Mutating a minibinder against RdgC

The target is the bacterial recombination-associated protein RdgC.

Target sequence: MLVRFVGFSIEVPDSLPLSELMASMASDYANFESADDIGRFMFIDDTSNDDYYLGLVVTVKNQRTFCELKENSGAFKIQVNSLEDDSRIMDFNFFVINKASGVGLYQHYHQSCSIGQAMRSMKKKFLRLKEVRKEAKKVEVLESGKSEGAATKAAGRQYKGTFKWQVLISRESLPSLLSEMEKIKSLEFDFAYLEPEARYFSQLSGYVRKQRKKFSFSTSAPFSGVLEAVVSSVEQAIGQDEAEQGKVFATDGDGIDRIIRIQNQPDNFGEYDYDELASHISELEVSDFASSWVTEKLIEICIEHDEIFEASIR

Starting binder sequence: SEEEKKKELERLQKYYAQLQAMLRELQEQLANTDSEKQRNLLQGLINIVRFMMSQVQRQMAAV

Predicted complex (target, then binder):
């Protein structure tokens, strides 16, 4: 069974920054799974590393093997007592997020907590935190003597926006992913230098650090034509190293808006045998997840690919 | 079979007692820890054990 490291990115509005969400989550390890026979708990460490938020998802699945948990001298240890998928009692998913960029790396294996489920949990906690902040703002405005309508409006204006996340993909994987979309709305590229055709750029030369181009598609444009044009444009711009990154804004088959972030990256950031992972987490104290071999490996890979995981720093 | 149900219930009761002991130990550690970070982690572990205990209770009720 293979273990893979999957890249992802998070975007949050300035009014409720990622640091505030992570600090809130670092003190709240409630079960985020809705099913009665599965428990999922997310641990966040926002203090042990200056550059990365460190995370662990613990999933509790098979209750019949609880008697194999071992008591240790004043420490709660998680036993990995089965390597067979159908007899595992717990799953563990380690992840890291660069504090400056919001770009992270998620450790996953078959039938463990998906990055989608982990990110939906974060979004749910973001929305709860947003509501708390909005209510606090409403109280503040009401206490200043304004109406309830004015208070609600002020809170809504201050706390605009939502939690967005994307899985990072290679150029080779883009055509297959886009073919599953209902609609392609826009395409965006970031460039590190001025393009020769921009007549106003000569006046800005020497001051520009980044140029962003966005192409919005007509709602009447044929889907297959837009898909082919987007794939071709991505190959030319990113595949030939003209753009640093690109984003495709699409709507999936359920009508949900998606942001697809394209990078010059491998299809995955590493593969390991599950037995190797298991050897490093067996007897690990859960309170020590932030200093685990897995966490250190994830950070090492993020540093090796700093053009991806630290891009917004630049 | 009634014999199989009795054995399963005894197994679940033993598991529940083990989880109760783990919960007590974690609660004692929580009471003795001055670090806010460690208190938060211990509360997370307590939440996991309480979930496991709830699951065992449901399984015992279904036997």
């Amino acid at each position: 069974m293979l273990v893979r490291f999957v890249g992802f990115s998070i975007e949050v509005p300035d009014s409720l920054p990622l640091s505030e969400l992570m600090a809130s989550m670092a003190s709240d390890y409630a079960n985020f799974e809705s099913a009665d026979d599965i428990g999922r708990f997310m641990f966040i460490d926002d203090t042990s590393n200056d550059d990365y938020y460190l995370g662990l998802v613990v999933t509790v699945k098979n209750q019949r093997t609880f008697c194999e948990l071992k008591e240790n001298s004043g420490a709660f240890k998680i036993q990995v007592n089965s390597l067979e998928d159908d007899s595992r009692i717990m799953d563990f998913n380690f992840f890291v997020i660069n504090k400056a960029s919001g770009v992270g790396l998620y450790q996953h294996y078959h039938q463990s907590c998906s990055i989608g489920q982990a990110m939906r949990s974060m979004k749910k906690k973001f929305l709860r935190l947003k509501e708390v902040r909005k209510e606090a703002k409403k109280v503040e405005v009401l206490e200043s003597g304004k109406s309830e309508g004015a208070a609600t409006k002020a809170a809504g204006r201050q706390y605009k926006g939502t939690f967005k996340w994307q899985v990072l993909i290679s150029r080779e994987s883009l055509p297959s992913l886009l073919s599953e979309m209902e609609k392609i709305k826009s395409l965006e590229f970031d460039f590190a230098y001025l393009e020769p055709e921009a007549r106003y750029f000569s006046q800005l030369s020497g001051y520009v650090r980044k140029q962003r181009k966005k192409f919005s598609f007509s709602t009447s444009a044929p889907f297959s034509g837009v898909l082919e044009a987007v794939v071709s444009s991505v190959e030319q711009a990113i595949g030939q190293d003209e753009a640093e990154q690109g984003k495709v804004f699409a709507t999936d088959g359920d009508g949900i808006d998606r942001i697809i972030r394209i990078q010059n990256q491998p299809d995955n950031f590493g593969e390991y045998d599950y037995d190797e992972l298991a050897s490093h987490i067996s007897e690990l104290e859960v309170s020590d997840f932030a200093s685990s071999w897995v966490t250190e490996k994830l950070i090492e890979i993020c540093i090796e690919h700093d053009e991806i995981f630290e891009a917004s720093i630049r | 079979s009634e014999e199989e149900k009795k054995k399963e219930l005894e197994r679940l009761q033993k598991y529940y007692a083990q989880l109760q002991a783990m919960l007590r130990e974690l609660q004692e550690q929580l009471a003795n820890t001055d670090s806010e970070k460690q208190r938060n982690l211990l509360q997370g572990l307590i939440n996991i054990v309480r979930f496991m205990m709830s699951q065992v209770q449901r399984q015992m009720a279904a036997v």

All structures and binding changes here are computational predictions, not experimental observations.

Q: What follows from glutamine in place of Met22, in the starting binder's first helix?

A: The variant is predicted to bind far more weakly, so the start remains the running best. Met22 rests against the target's Leu69 and Phe76, whereas the variant has no reliable pose. A polar amide probably suits these greasy loop residues poorly.

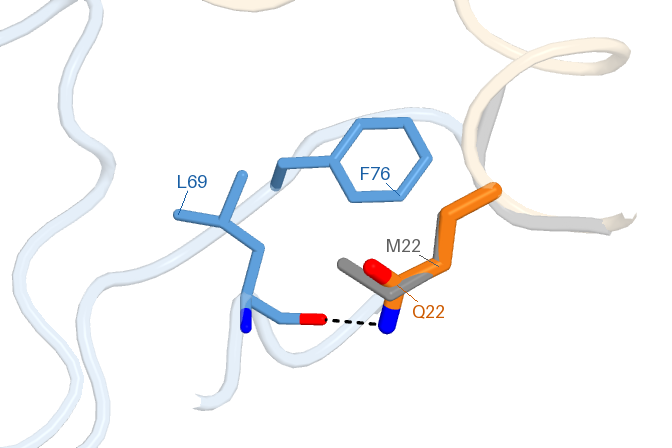
Glutamine (orange) in place of the binder's Met22 (gray), with target residues Leu69 and Phe76 (blue). Each close-up shows one of several predicted models, with close polar atoms joined by dashes; the description keeps to bonds found in a majority of the models.

Q: What about threonine in place of Gln29 in the first helix, with isoleucine in place of Met52 in the second?

A: The pair is computed to be strongly unfavorable. Gln29 hydrogen-bonds to the target's Gly74 backbone, and Met52 lies against its Val60, Leu69 and Met90. The variant cannot be placed confidently. Both shorter, branched side chains may lack the reach, but their effects cannot be separated.

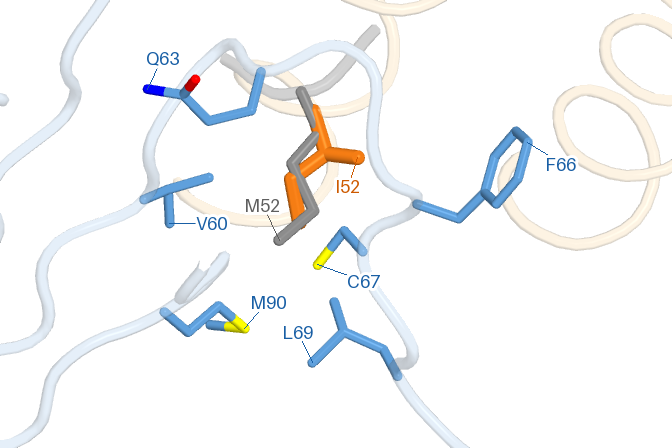
Isoleucine in place of Met52, with target Val60, Leu69 and Met90.

Q: How does lysine in place of Gln55, in the second helix, fare?

A: It is predicted to bind much more weakly. Gln55 hydrogen-bonds to the target's Asp36 backbone and leans on its Gln63; with lysine, the pose is uncertain. The added positive charge may be unwelcome beside the target's Lys61.

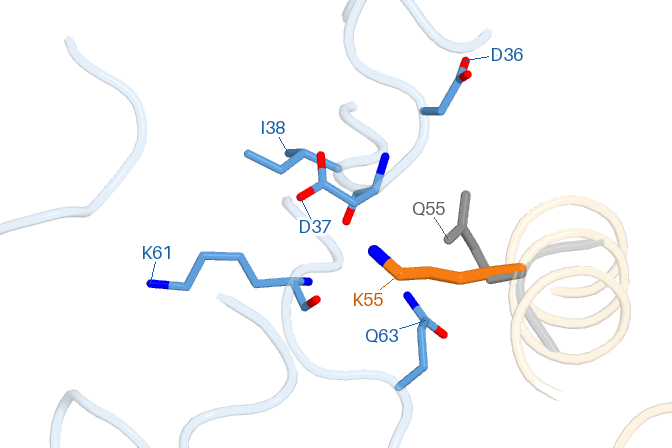
Lysine in place of Gln55, laid onto the earlier pose, with target Asp36, Lys61 and Gln63.

Q: What does isoleucine in place of Glu25, in the first helix, do?

A: The mutation is computed to be highly unfavorable. Glu25 lies against the target's Gly74 and hydrogen-bonds to its backbone, while the variant finds no dependable pose. A hydrophobic side chain may be a poor partner for this loop backbone.

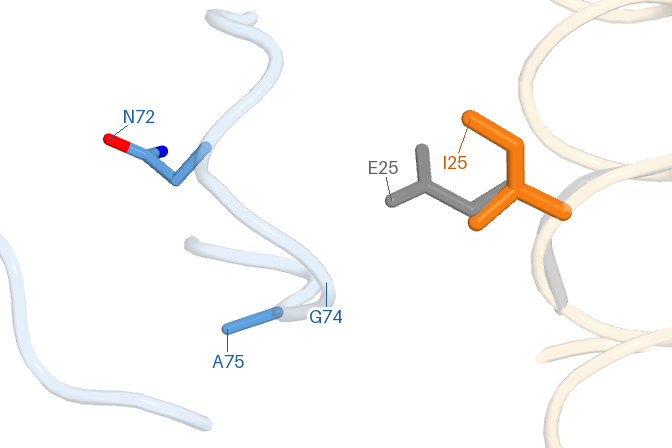
Isoleucine in place of Glu25, laid onto the earlier pose, with target Asn72, Gly74 and Ala75.

Q: What is the effect of tryptophan in place of Met52?

A: Predicted binding is far weaker. Methionine's contacts with the target's Val60, Leu69 and Met90 give way to an uncertain pose. Together with the earlier pair containing isoleucine, this suggests that the site favors a slender, flexible chain.

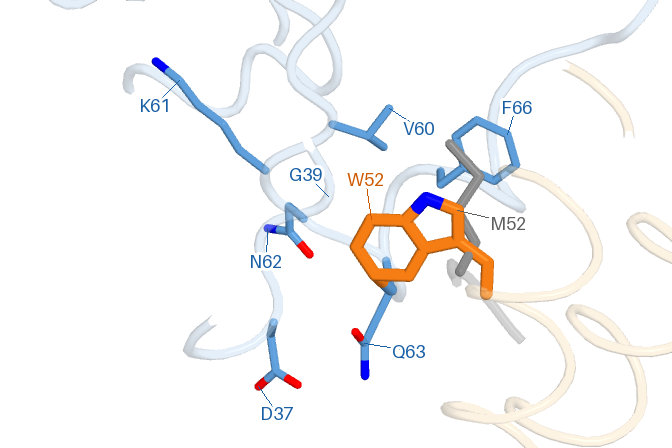
Tryptophan in place of Met52, with target Val60, Gln63 and Phe66.

Q: What happens with methionine in place of Phe51, in the second helix?

A: The change is computed to be very unfavorable. Phe51 covers the target's strand residues Ile38, Gly39, Phe41 and Val60, and no convincing pose emerges without it. Glycine has no side chain, so it plausibly leaves a floor that a flat ring fills best.

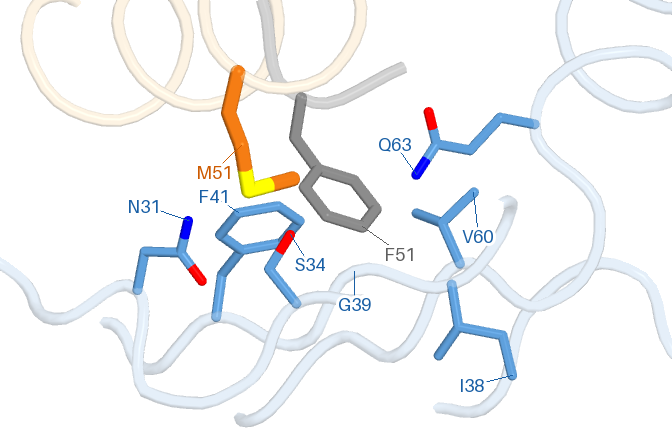
Methionine in place of Phe51, with target Ile38, Gly39, Phe41 and Val60.

Q: What about glutamine in place of Leu41, with phenylalanine in place of Val56, both in the second helix?

A: This variant is predicted to bind far more weakly. Leu41 touches the target's Tyr29 and Ser287, but glutamine keeps no lasting contact, and position 56 has none before or after. The pose shifts: binder Met22 leaves target Leu69 and Phe76, and binder Lys37 loses its hydrogen bond to target Thr47. Losing leucine's hydrophobic contact is a plausible cause, though neither mutation is tested alone.

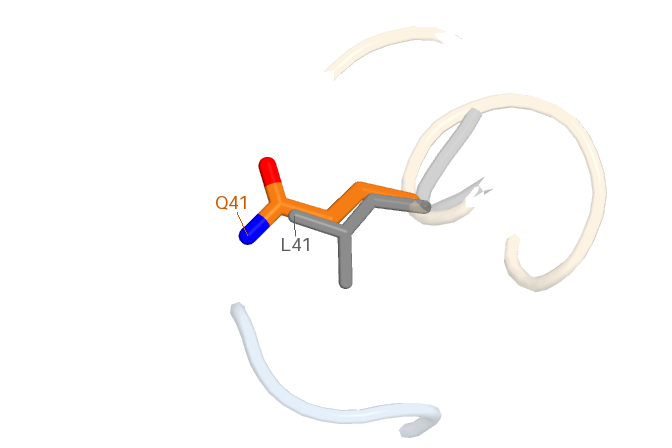
Glutamine in place of Leu41, with the old binder laid onto the new pose and no target residue close enough to draw.

Q: How does leucine in place of Phe51 fare?

A: It is computed to be strongly unfavorable. The ring's fit over the target's Ile38, Gly39, Phe41 and Val60 is replaced by an unreliable pose. As with methionine, being hydrophobic seems insufficient without the right shape.

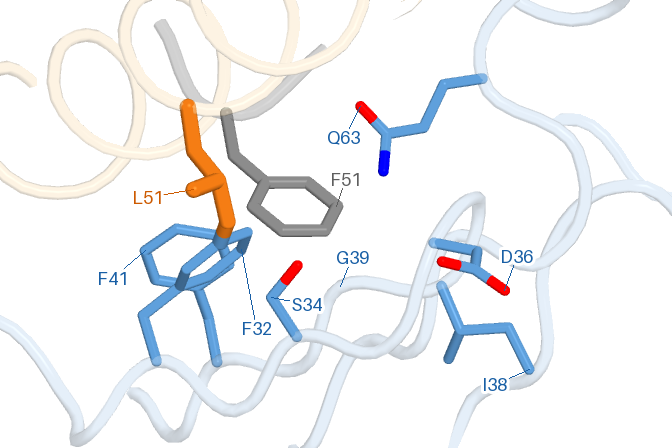
Leucine in place of Phe51, with target Ile38, Gly39 and Phe41.

Q: What does asparagine in place of Gln59, late in the second helix, do?

A: The variant is predicted to bind more tightly and becomes the running best. Gln59 only grazes the target's Gln63, whereas asparagine hydrogen-bonds to that residue's backbone and to target Asn62. The shorter amide apparently lines up better with this polar loop. The gain comes despite lost packing of binder Tyr15 on target Cys67 and binder Gln55 on target Gln63.

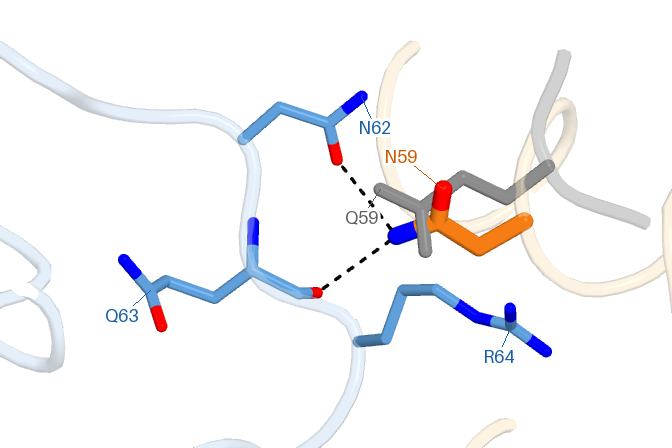
Asparagine in place of Gln59, with target Asn62, Gln63 and Arg64.

Q: With Asn59 carried forward, what follows from valine in place of Ile48, in the second helix?

A: The mutation is computed to be roughly neutral, and isoleucine stays. Ile48 touches the target's Phe41, Phe43, Val58 and Phe76; valine retains only Phe41 and Phe43, while binder Gln55 regains contact with target Gln63. The retained aromatic contacts may be the ones that matter most here.

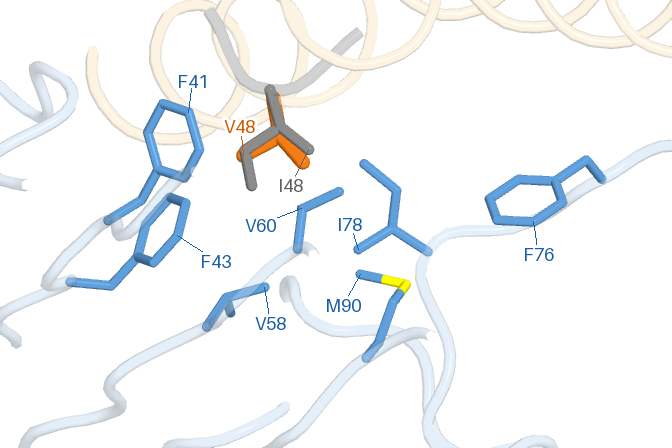
Valine in place of Ile48, with target Phe41, Phe43, Val58 and Phe76.

Q: What about leucine in place of Glu25?

A: Binding is predicted to be much weaker. In the running best, Glu25 simply rests on the target's Gly74, yet leucine leaves the pose in doubt. That modest contact does not explain so large a loss, although leucine, like isoleucine, removes a charge and adds a greasy surface.

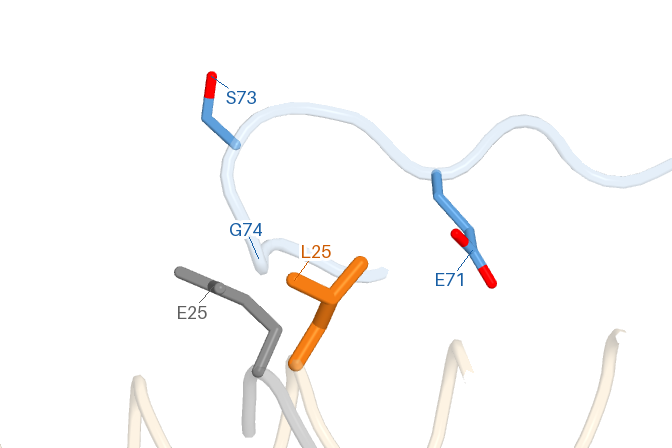
Leucine in place of Glu25, with target Glu71, Ser73 and Gly74.

Q: What happens with glutamine in place of Arg11, in the first helix, and histidine in place of Phe51?

A: Together they are computed to be highly unfavorable. Arg11 hydrogen-bonds to the target's Arg64 backbone and Phe51 covers the patch around its Gly39; the variant has no trustworthy pose. Histidine's smaller, polar ring may suit that patch badly, but the Arg11 mutation could also contribute.

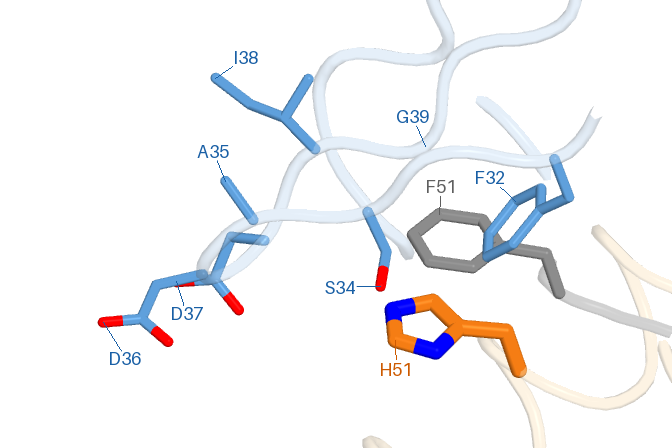
Histidine in place of Phe51, with target Asp37, Ile38 and Gly39.

Q: What is the effect of glutamine in place of Tyr15, in the first helix?

A: The design is predicted to bind far more weakly. Tyr15 lies against the target's Phe66 and Leu69. Glutamine instead touches target Cys67 and hydrogen-bonds to the target's Arg64 backbone, and binder Met52 picks up target Phe66. These new contacts apparently cannot replace a broad ring against hydrophobic loop residues.

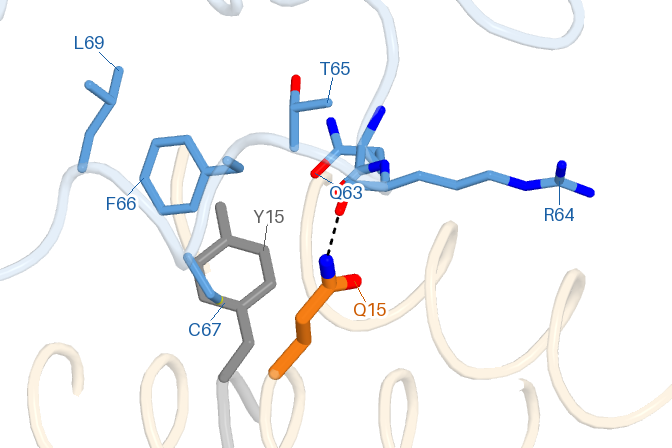
Glutamine in place of Tyr15, with target Arg64, Phe66, Cys67 and Leu69.

Q: How does histidine in place of Asn47 fare alongside aspartate in place of Arg58, both in the second helix?

A: The combination is computed to be very unfavorable. Asn47 hydrogen-bonds to the target's Tyr29 backbone and meets its Phe41; histidine only brushes these and target Ala30. Arg58 grazes the target's Asp36, while aspartate makes no stable contact. The lost hydrogen bond, a negative charge near an acidic loop, or both could be responsible.

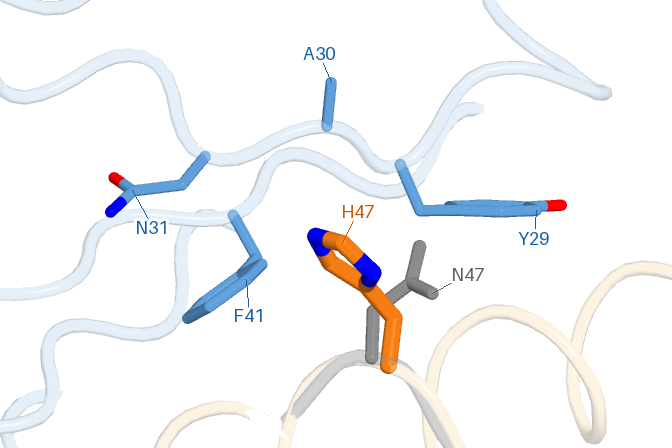
Histidine in place of Asn47, with target Tyr29, Ala30 and Phe41.

Q: What about methionine in place of Glu25, with tryptophan in place of Phe51?

A: Predicted binding is much weaker. The binder adopts a different pose, in which position 25 trades the target's Gly74 for its Ala30 and Phe32, and tryptophan has no consistent contact with the patch Phe51 covered. Tryptophan may be too large, but other replacements at either position also fare poorly, so the cause is unresolved.

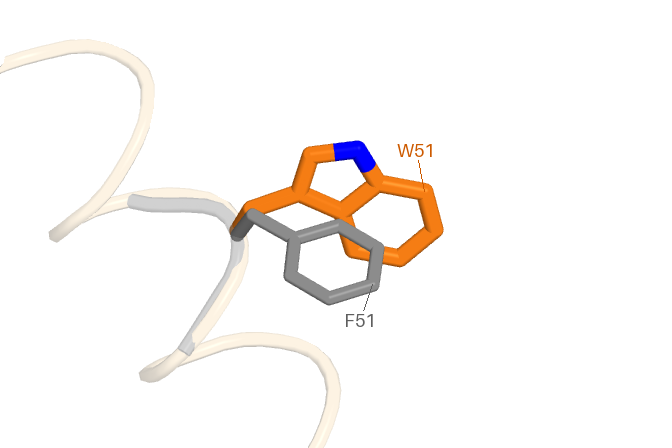
Tryptophan in place of Phe51, with the old binder laid onto the new pose and no target residue close enough to draw.

Q: What follows from valine in place of Leu45, with methionine in place of Gln55, both in the second helix?

A: The pair is computed to be favorable and gives a new running best. Valine keeps leucine's contacts with the target's Phe76 and Val286 but loses its Phe43. Gln55 touches target Asp37 and hydrogen-bonds to target Asn62 and the Asp36 backbone; methionine instead lies along target Lys61 and Asn62. Binder Tyr15 also gains contact with target Cys67 and Glu68. An uncharged chain may pack beside Lys61 where the earlier lysine would be repelled, but neither mutation can be credited alone.

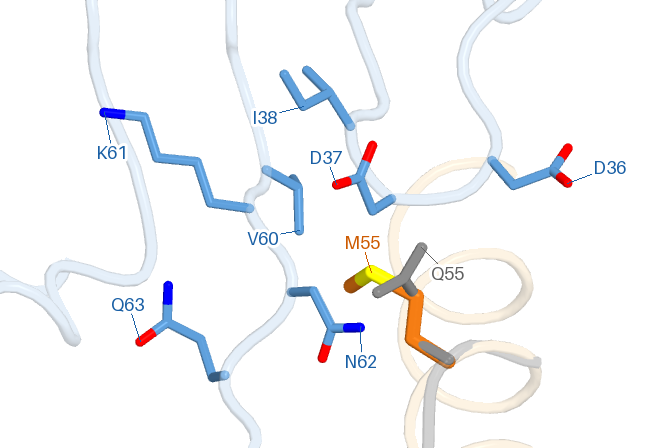
Methionine in place of Gln55, with target Asp36, Lys61 and Asn62.

The best design overall carries Val45, Met55 and Asn59. It is predicted to bind far more tightly than the start, with a confidently modelled interface.

Final binder sequence: SEEEKKKELERLQKYYAQLQAMLRELQEQLANTDSEKQRNLLQGVINIVRFMMSMVQRNMAAV

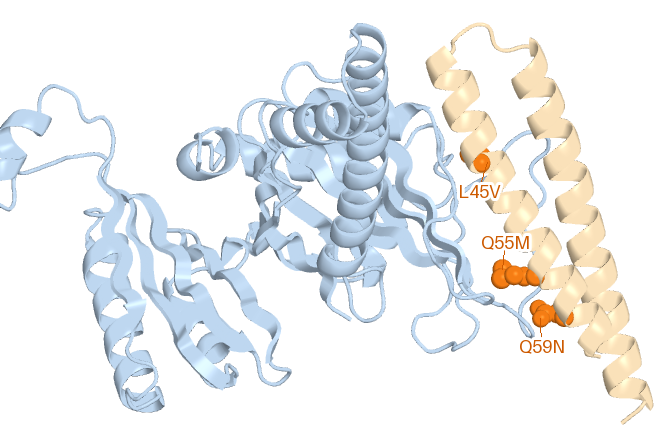
The final complex, with the target pale blue, the binder pale orange and the side chains that differ from the start as orange spheres.

The predictions favor a hydrophobic center on the binder's second helix. Position 51 prefers phenylalanine over the target's Ile38, Gly39, Phe41 and Val60, and position 52 a flexible methionine beside target Val60. Isoleucine or valine serves at 48, against target Phe41 and Phe43. Binder Val45 and Val49 meet target Phe76, and binder Leu41 meets target Tyr29. From the first helix, an aromatic Tyr15 and a nonpolar Met22 suit the target's loop residues around Leu69 and Phe76.

Around this center, the predictions favor well-placed polar groups, above all a short amide at binder position 59 for target Asn62. Also retained are binder Asn47 at the target's Tyr29 backbone, binder Glu25 and Gln29 at target Gly74, and binder Lys37, which forms a salt bridge with target Asp45 but is never varied. Methionine at 55 is favored in combination with valine at 45. On the binder, the predictions argue against glutamine at 15 or 22, hydrophobic replacements at 25, tryptophan at 52, lysine at 55 and every substitute tried for Phe51.